# Fitting a minibinder to COPZ

An arginine on a loop of COPZ, a protein from Hepatospora eriocheir, sat at a busy junction where both helices of a 65-residue minibinder met it. The binding effects described here, like the structures behind them, were computed rather than measured in a laboratory.

Target sequence: MSIELSIKDVAYLGIHNTAGKVFYSMNFDKIDIKDLLNNIGRDEIGVYNNYTMMVDTRHTSESSDIQIVLLSKSTSNELFVRNAMDNLIMALEKYIKKWSFNRIELKYDLIVLVCNEFLYNGIILEDDYKKLLNRIEKRTFESLAGIKVNKGLASMLGKAARDVKDSFNI

Starting binder: SEEEEKEVAREFFHELRRLDQNLQVLKQNGGSMSKKMKKPLLRLIIETIIIIIALYIQYIELKKQ

Backbone model:
Amino acid sequence: MSIELSIKDVAYLGIHNTAGKVFYSMNFDKIDIKDLLNNIGRDEIGVYNNYTMMVDTRHTSESSDIQIVLLSKSTSNELFVRNAMDNLIMALEKYIKKWSFNRIELKYDLIVLVCNEFLYNGIILEDDYKKLLNRIEKRTFESLAGIKVNKGLASMLGKAARDVKDSFNI
Amino acid sequence: SEEEEKEVAREFFHELRRLDQNLQVLKQNGGSMSKKMKKPLLRLIIETIIIIIALYIQYIELKKQ
């Protein structure tokens, strides 16, 4: 392990199905994802190479289940990391509600937002699900514009942002 | 005020971090993304850029005071 990796808690965070489809992955230590996918079981905690592998399996009504997988350094505080992972999943569930392939696709922007508040470059930024959700809710363009600037300018910028969203037909 | 400038600057750098994270997600996942996943990610990236620009303008206006 490099000195850089020794200050990080998380080497990998992924959302996959049991059939091997990767919906989301952030790889901080050059993990071989194809090899990892062949080594994920149903145990909530295990070992993968020199990492602690933490898995949360979410049952679906589809042909395969969803798994949230986190690899942490063996030197990390496993109880802290697992608790943080559980809080991440609680925050994700507020937006996804039912774990399904379609819901993951529909809410993909929110999944990215939550994961961004949770983790940056292998370092856990926030381990409390209420704080994770609060930061995302405060991010609305109108809220930022209305509190911190001239209301006329804020309103114009808010309108422009909504017009851009509408124009992309997304 | 100085407090307002600091808060806007903090939010500006937070959104810059989010843009970096969004681009990393696109880089690491883009090859395996369906259009149904890629579209909302691209919308999020554009939205983040707009917010960054708004925060920059807000900071400049506060500095003029």

That arginine was R139, and it began in salt bridges with the binder's E15 and E47. Each trial mutated the incumbent, the best binder up to that point. Residues numbered above 65 always belong to the target, and lower numbers belong to the binder unless marked otherwise.

## The arginines and their surroundings

Trial 1, E15M/S34A, was predicted to be severely damaging. In helix 1, E15 gave up its salt bridge with R139, while loop residue S34 gave up its hydrogen bond to E105. Neither nonpolar replacement found a steady partner. The binder also shifted, separating E11 and H14 from R135. Lost polar anchoring probably mattered, though the two mutations could not be judged separately.

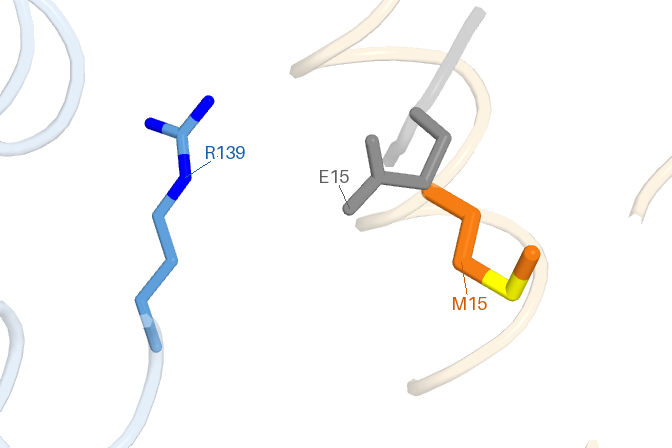
E15M beside target R139, with the old side chain gray, the new one orange and target residues blue, as in all the close-ups. Throughout, dashed lines are the polar contacts of just the one model drawn; the text goes by what most predictions agree on, which may be fewer bonds.

In trial 2, K39R/I50L left predicted affinity about the same. Position 39 in helix 2 moved from I170 to F168, packing against it and hydrogen bonding to its backbone. Farther along, I50 had rested on A161 and V164, whereas leucine only grazed that region. The starting design remained the incumbent.

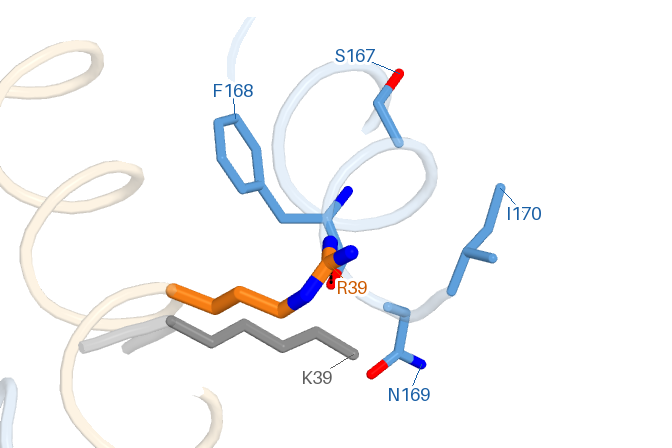
K39R near target F168 and I170.

E11Q/N29H, in trial 3, brought a large predicted loss. At the end of helix 1, H29 kept asparagine's contacts with target Y24 and S25. Neutral Q11, however, could not replace glutamate's salt bridge with R135. H14 also left R135, and R17 lost its bridge to E117. The contacts pointed toward the missing charge, without clearing the histidine.

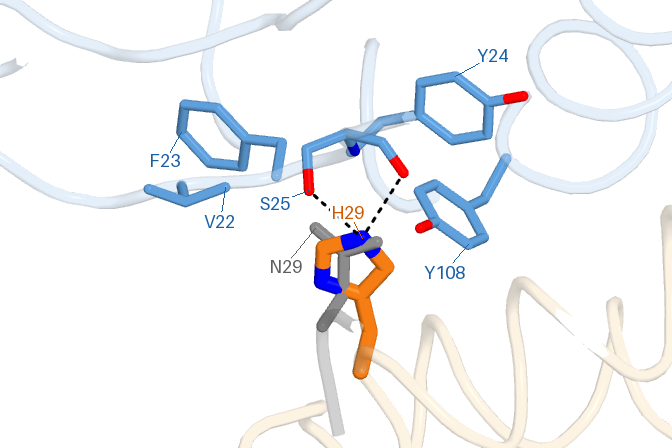
N29H against target Y24 and S25.

## The central helical face and its edges

Trial 4 tested N22Q, which was predicted to be advantageous and gave a new incumbent. Midway along helix 1, asparagine had hydrogen bonded to N116, whereas the longer glutamine only brushed V112, L113 and N116. R18 gained packing on N116, but R17 lost its E117 salt bridge. The benefit belonged to this single mutation, although the contacts did not explain it.

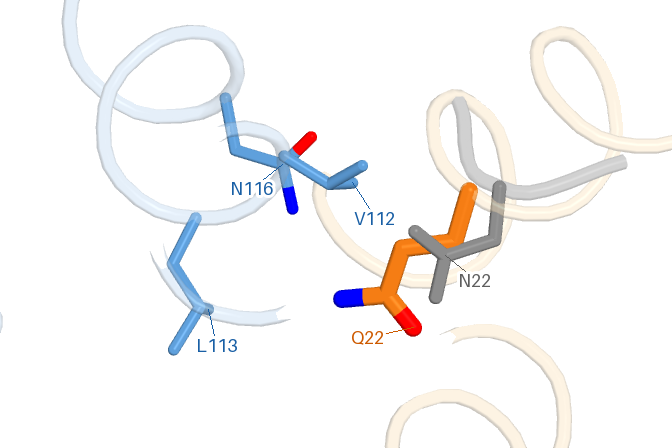
N22Q facing target V112, L113 and N116.

The model saw little difference with E4R/K39W in trial 5, and the incumbent stayed. Near the binder's N-terminus, position 4 went from no steady contact to skimming G146. K39 had been only loosely near N169 and I170, and tryptophan settled on nothing. Both positions looked peripheral.

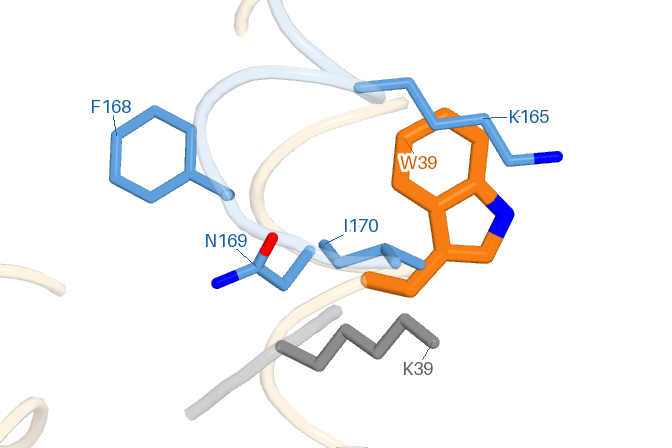
K39W near target F168, N169 and I170.

Trial 6, I50L/L55F, was predicted to be tolerated but was not kept. In helix 2, L50 retained A161 and added V164, while the larger F55 exchanged I147 for L144. These greasy surfaces seemed to accept more than one hydrophobic shape.

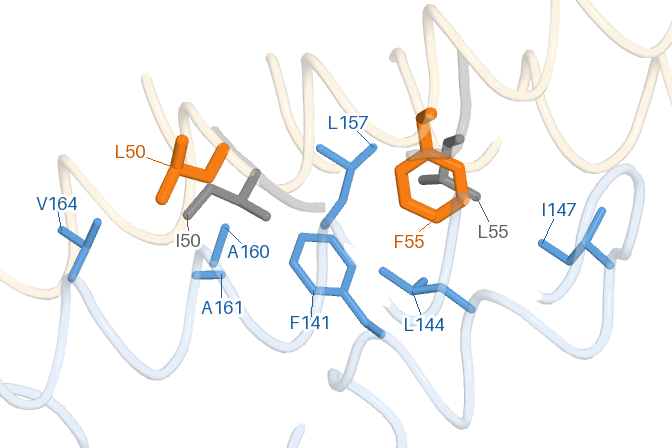
I50L and L55F among target L144, I147, A161 and V164.

With V25F in trial 7, predicted affinity held steady and valine stayed. The ring, on helix 1, preserved packing on target Y24 and M26 but traded V112 for Y108. Its neighbours Q24 and N29 lost packing on the target's strand, so the added bulk apparently just redistributed contact.

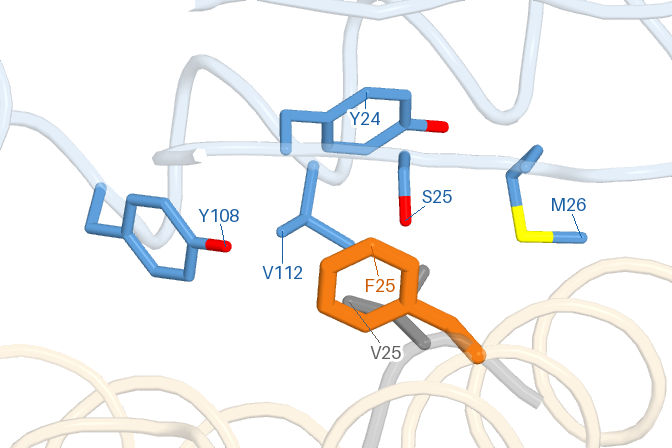
V25F among target Y24, M26, Y108 and V112.

## The ends and middle of helix 2

Trial 8, M37E/Q58K, was less likely to bind, by the model. Early in helix 2, M37 had packed on target F23, E105 and Y108. Glutamate lost F23 and put a negative charge near E105, plausibly a poor match for this partly aromatic patch. At the far end, K58 kept I147 but dropped glutamine's contacts with K148 and V149, including a backbone hydrogen bond. Either mutation could have contributed.

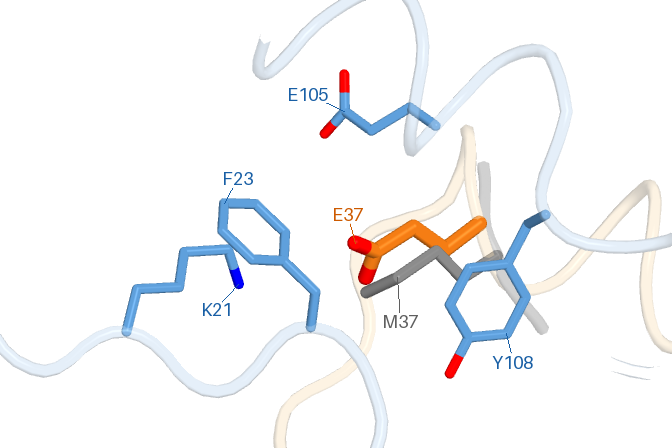
M37E beside target F23, E105 and Y108.

E7K/I51R produced a predicted gain in trial 9 and became the incumbent. Position 7, in helix 1, had no steady contact before or after. R51 kept isoleucine's packing on R139, reached L144 and hydrogen bonded to the T140 backbone. Arginine's length and polar tip may have outweighed its like charge with R139, though K7 could also have helped. Elsewhere, R17 regained its E117 bridge, while H14 lost hydrogen bonds to E117 and R135.

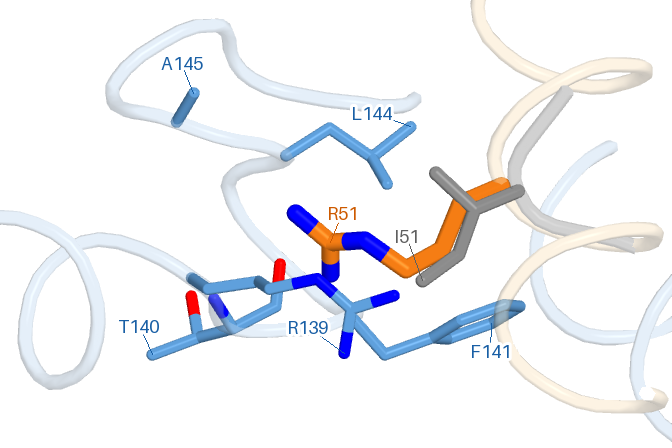
I51R alongside target R139, T140 and L144.

For trial 10, E15D/I46V, predicted affinity was lower. The shorter D15 still bridged to R139, but T48 and R51 lost their hydrogen bonds to that loop. In helix 2, V46 kept V164 and no longer reached F168. Aspartate may have supplied the charge with a less suitable geometry, although it was not tested alone.

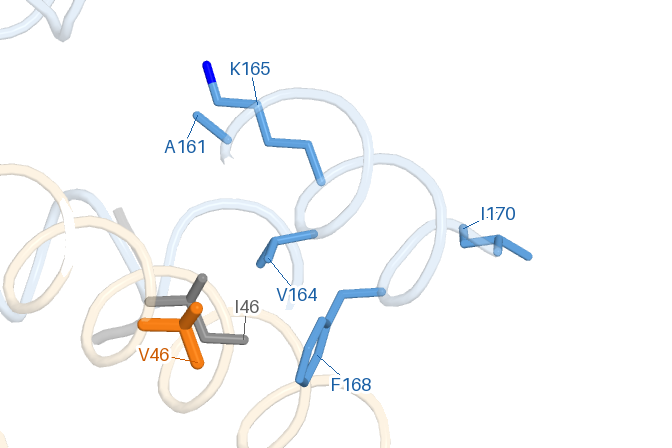
I46V near target V164 and F168.

## Around the binder's connecting loop

Trial 11, N29H/S34K, was predicted to be damaging. Histidine again preserved the contacts with target Y24 and S25, and K34 replaced serine's hydrogen bond to E105 with a salt bridge. Meanwhile, Q24 and V25 came away from target M26, and Q24 lost its hydrogen bond to N121. That loosening may have offset the new charge pair, but the cause remained uncertain.

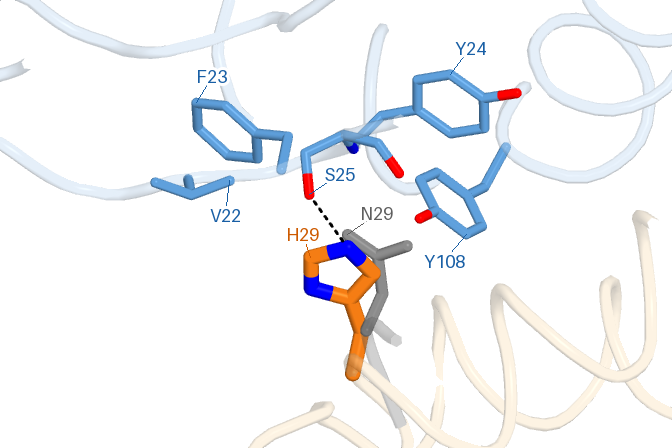
N29H next to target Y24 and S25.

V8I/K39T made no appreciable predicted difference in trial 12 and was set aside. Neither valine nor isoleucine at position 8 of helix 1 engaged the target steadily. K39 had no lasting partner here, and threonine merely approached F168.

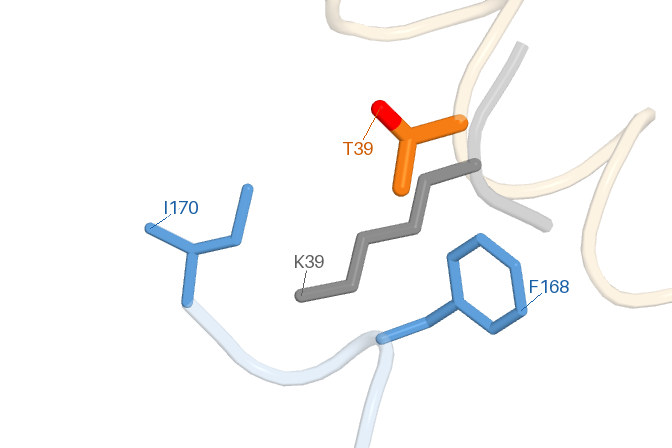
K39T near target F168 and I170.

In trial 13, the charge reversal K36E was predicted to be tolerated, leaving the incumbent in place. Both side chains packed on E105 from the start of helix 2, despite glutamate's like charge. R43 gained a salt bridge with D109, which may have compensated.

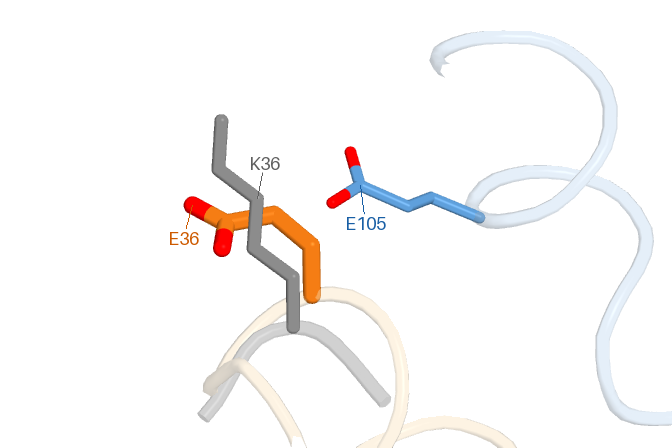
K36E beside target E105.

## Along the target's C-terminal stretch

Trial 14 tried Q58Y, with neither a predicted gain nor a loss, so glutamine stayed. Both residues packed on I147 in a target loop, and the aromatic ring found no additional partner.

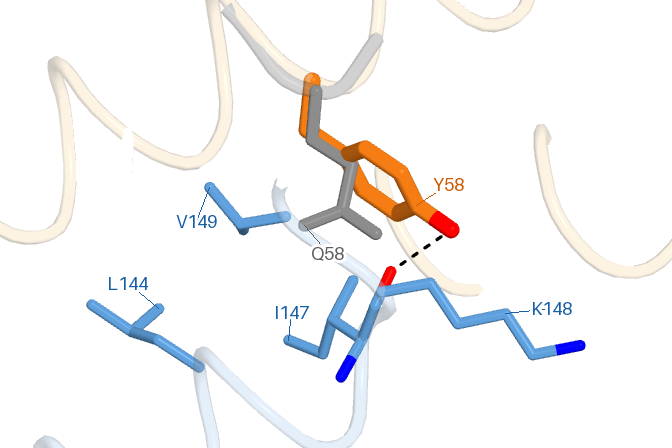
Q58Y beside target I147, K148 and V149.

L42E/E47N, in trial 15, was about as likely to bind as the incumbent, by the model, and was not adopted. E42 packed on F168 and I170, where leucine had made no steady contact. Neutral N47 surrendered the salt bridge with R139. That bridge was either dispensable or balanced by the new packing.

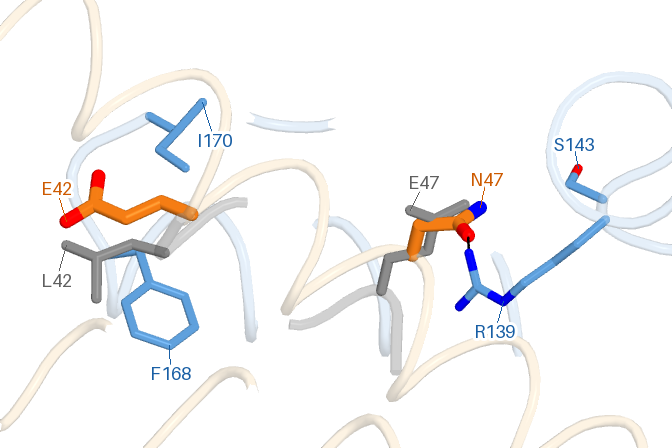
E47N and L42E with target R139, F168 and I170.

Predicted affinity was also unchanged by I46D in trial 16, and isoleucine was retained. Aspartate gave up packing on V164 and F168 for a salt bridge with K165, while L23 picked up F168. Position 46 could apparently use either the greasy or the charged part of this target helix.

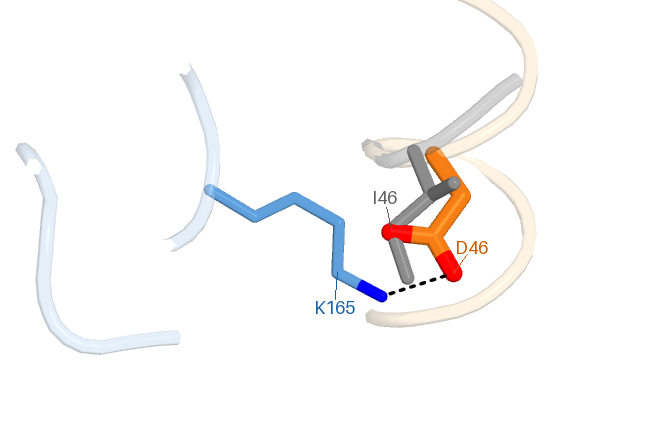
I46D near target K165, with the old binder laid onto the new pose.

## From the central face to the rim

Trial 17, R18Y/P40N, was more likely to bind, by the model, and became the incumbent. In helix 1, R18 had packed on N116 and bridged to E117, but sat near the positive R139. Tyrosine packed across L113, N116, E117 and R139 and hydrogen bonded to E117. A neutral ring with a polar tip plausibly suited this mixed surface. In helix 2, N40 exchanged proline's packing on D109 for a hydrogen bond to the E105 backbone. E11 and H14 also recovered their polar links to R135. Neither mutation could claim the credit alone.

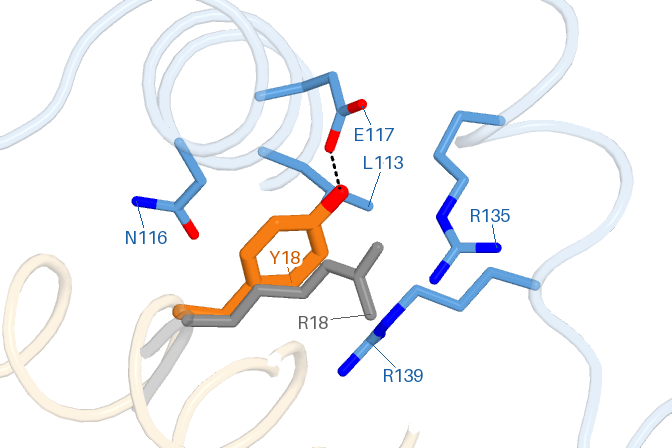
R18Y among target L113, N116, E117 and R139.

Q58N had essentially no predicted effect in trial 18 and was not kept. Glutamine had packed on I147 and V149. The shorter amide retained V149 and hydrogen bonded to the I147 backbone, seemingly an even trade.

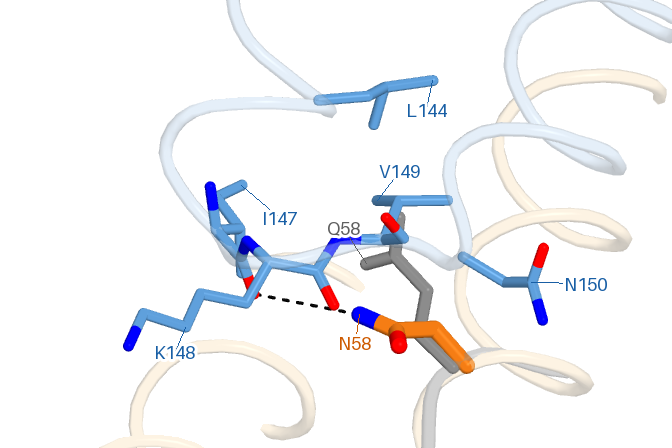
Q58N beside target I147 and V149.

In trial 19, N29L/R43M was predicted to be tolerated without displacing the incumbent. Leucine abandoned the hydrogen bonds to target S25 and packed on target V22 and Y24. In helix 2, M43 lost arginine's D109 bridge and K165 contact, kept F168, and added V164 and I170. Hydrophobic packing may have substituted for the polar links.

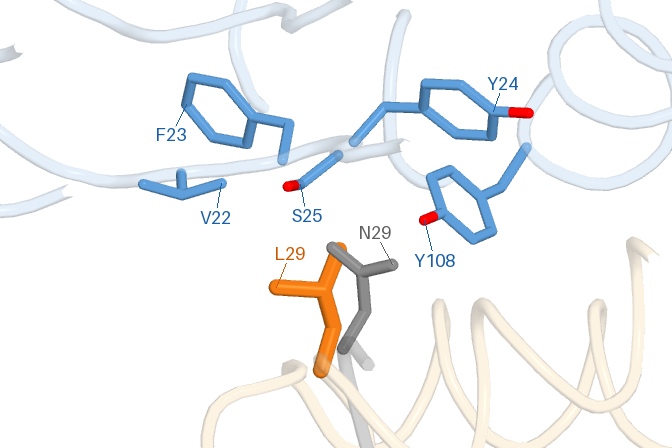
N29L against target V22, Y24 and S25.

## The assembled interface

The best design was the one from trial 17, carrying E7K/R18Y/N22Q/P40N/I51R. It represented a large predicted gain over the start, with a confidently modelled interface in which Q22 did hydrogen bond to N116.

Final binder: SEEEEKKVAREFFHELRYLDQQLQVLKQNGGSMSKKMKKNLLRLIIETIIRIIALYIQYIELKKQ

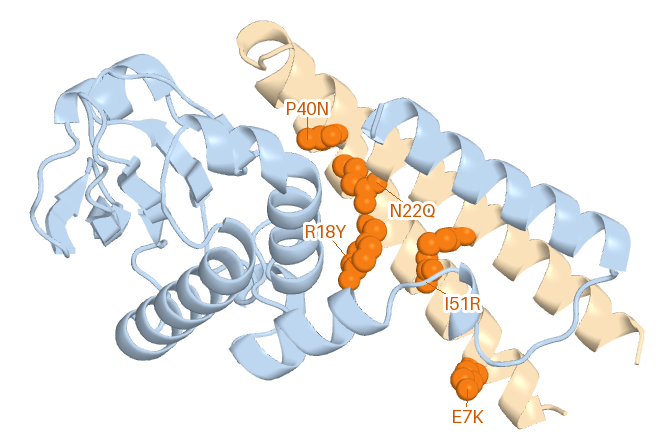
The final complex, with the target pale blue, the binder pale orange and side chains that differ from the start shown as orange spheres.

## What COPZ wants from a binder

The predictions favored glutamates at binder positions 11 and 15, facing R135 and R139, and glutamine at 22, beside N116. They also favored tyrosine at 18 with asparagine at 40, and arginine at 51 with lysine at 7, each supported only as a pair. Y18 and R51 both combined packing on R139 with a nearby hydrogen bond.

Hydrophobic side chains filled out the modelled interface: V25, M37, L41 and L44 covered target F23, Y24, M26, Y108, V112 and L113. Positions 39, 46, 50 and 58 each accepted alternatives without predicted benefit.

The changes to avoid, all drawn from paired mutations, were neutralizing E11, neutralizing or shortening E15, and placing an acid at 37. Replacing S34 or putting histidine at 29 also appeared only in predicted losses. Overall, the model favored meeting the target's arginines with well-placed acids and packing side chains, while an extra salt bridge elsewhere was no guarantee of higher predicted affinity.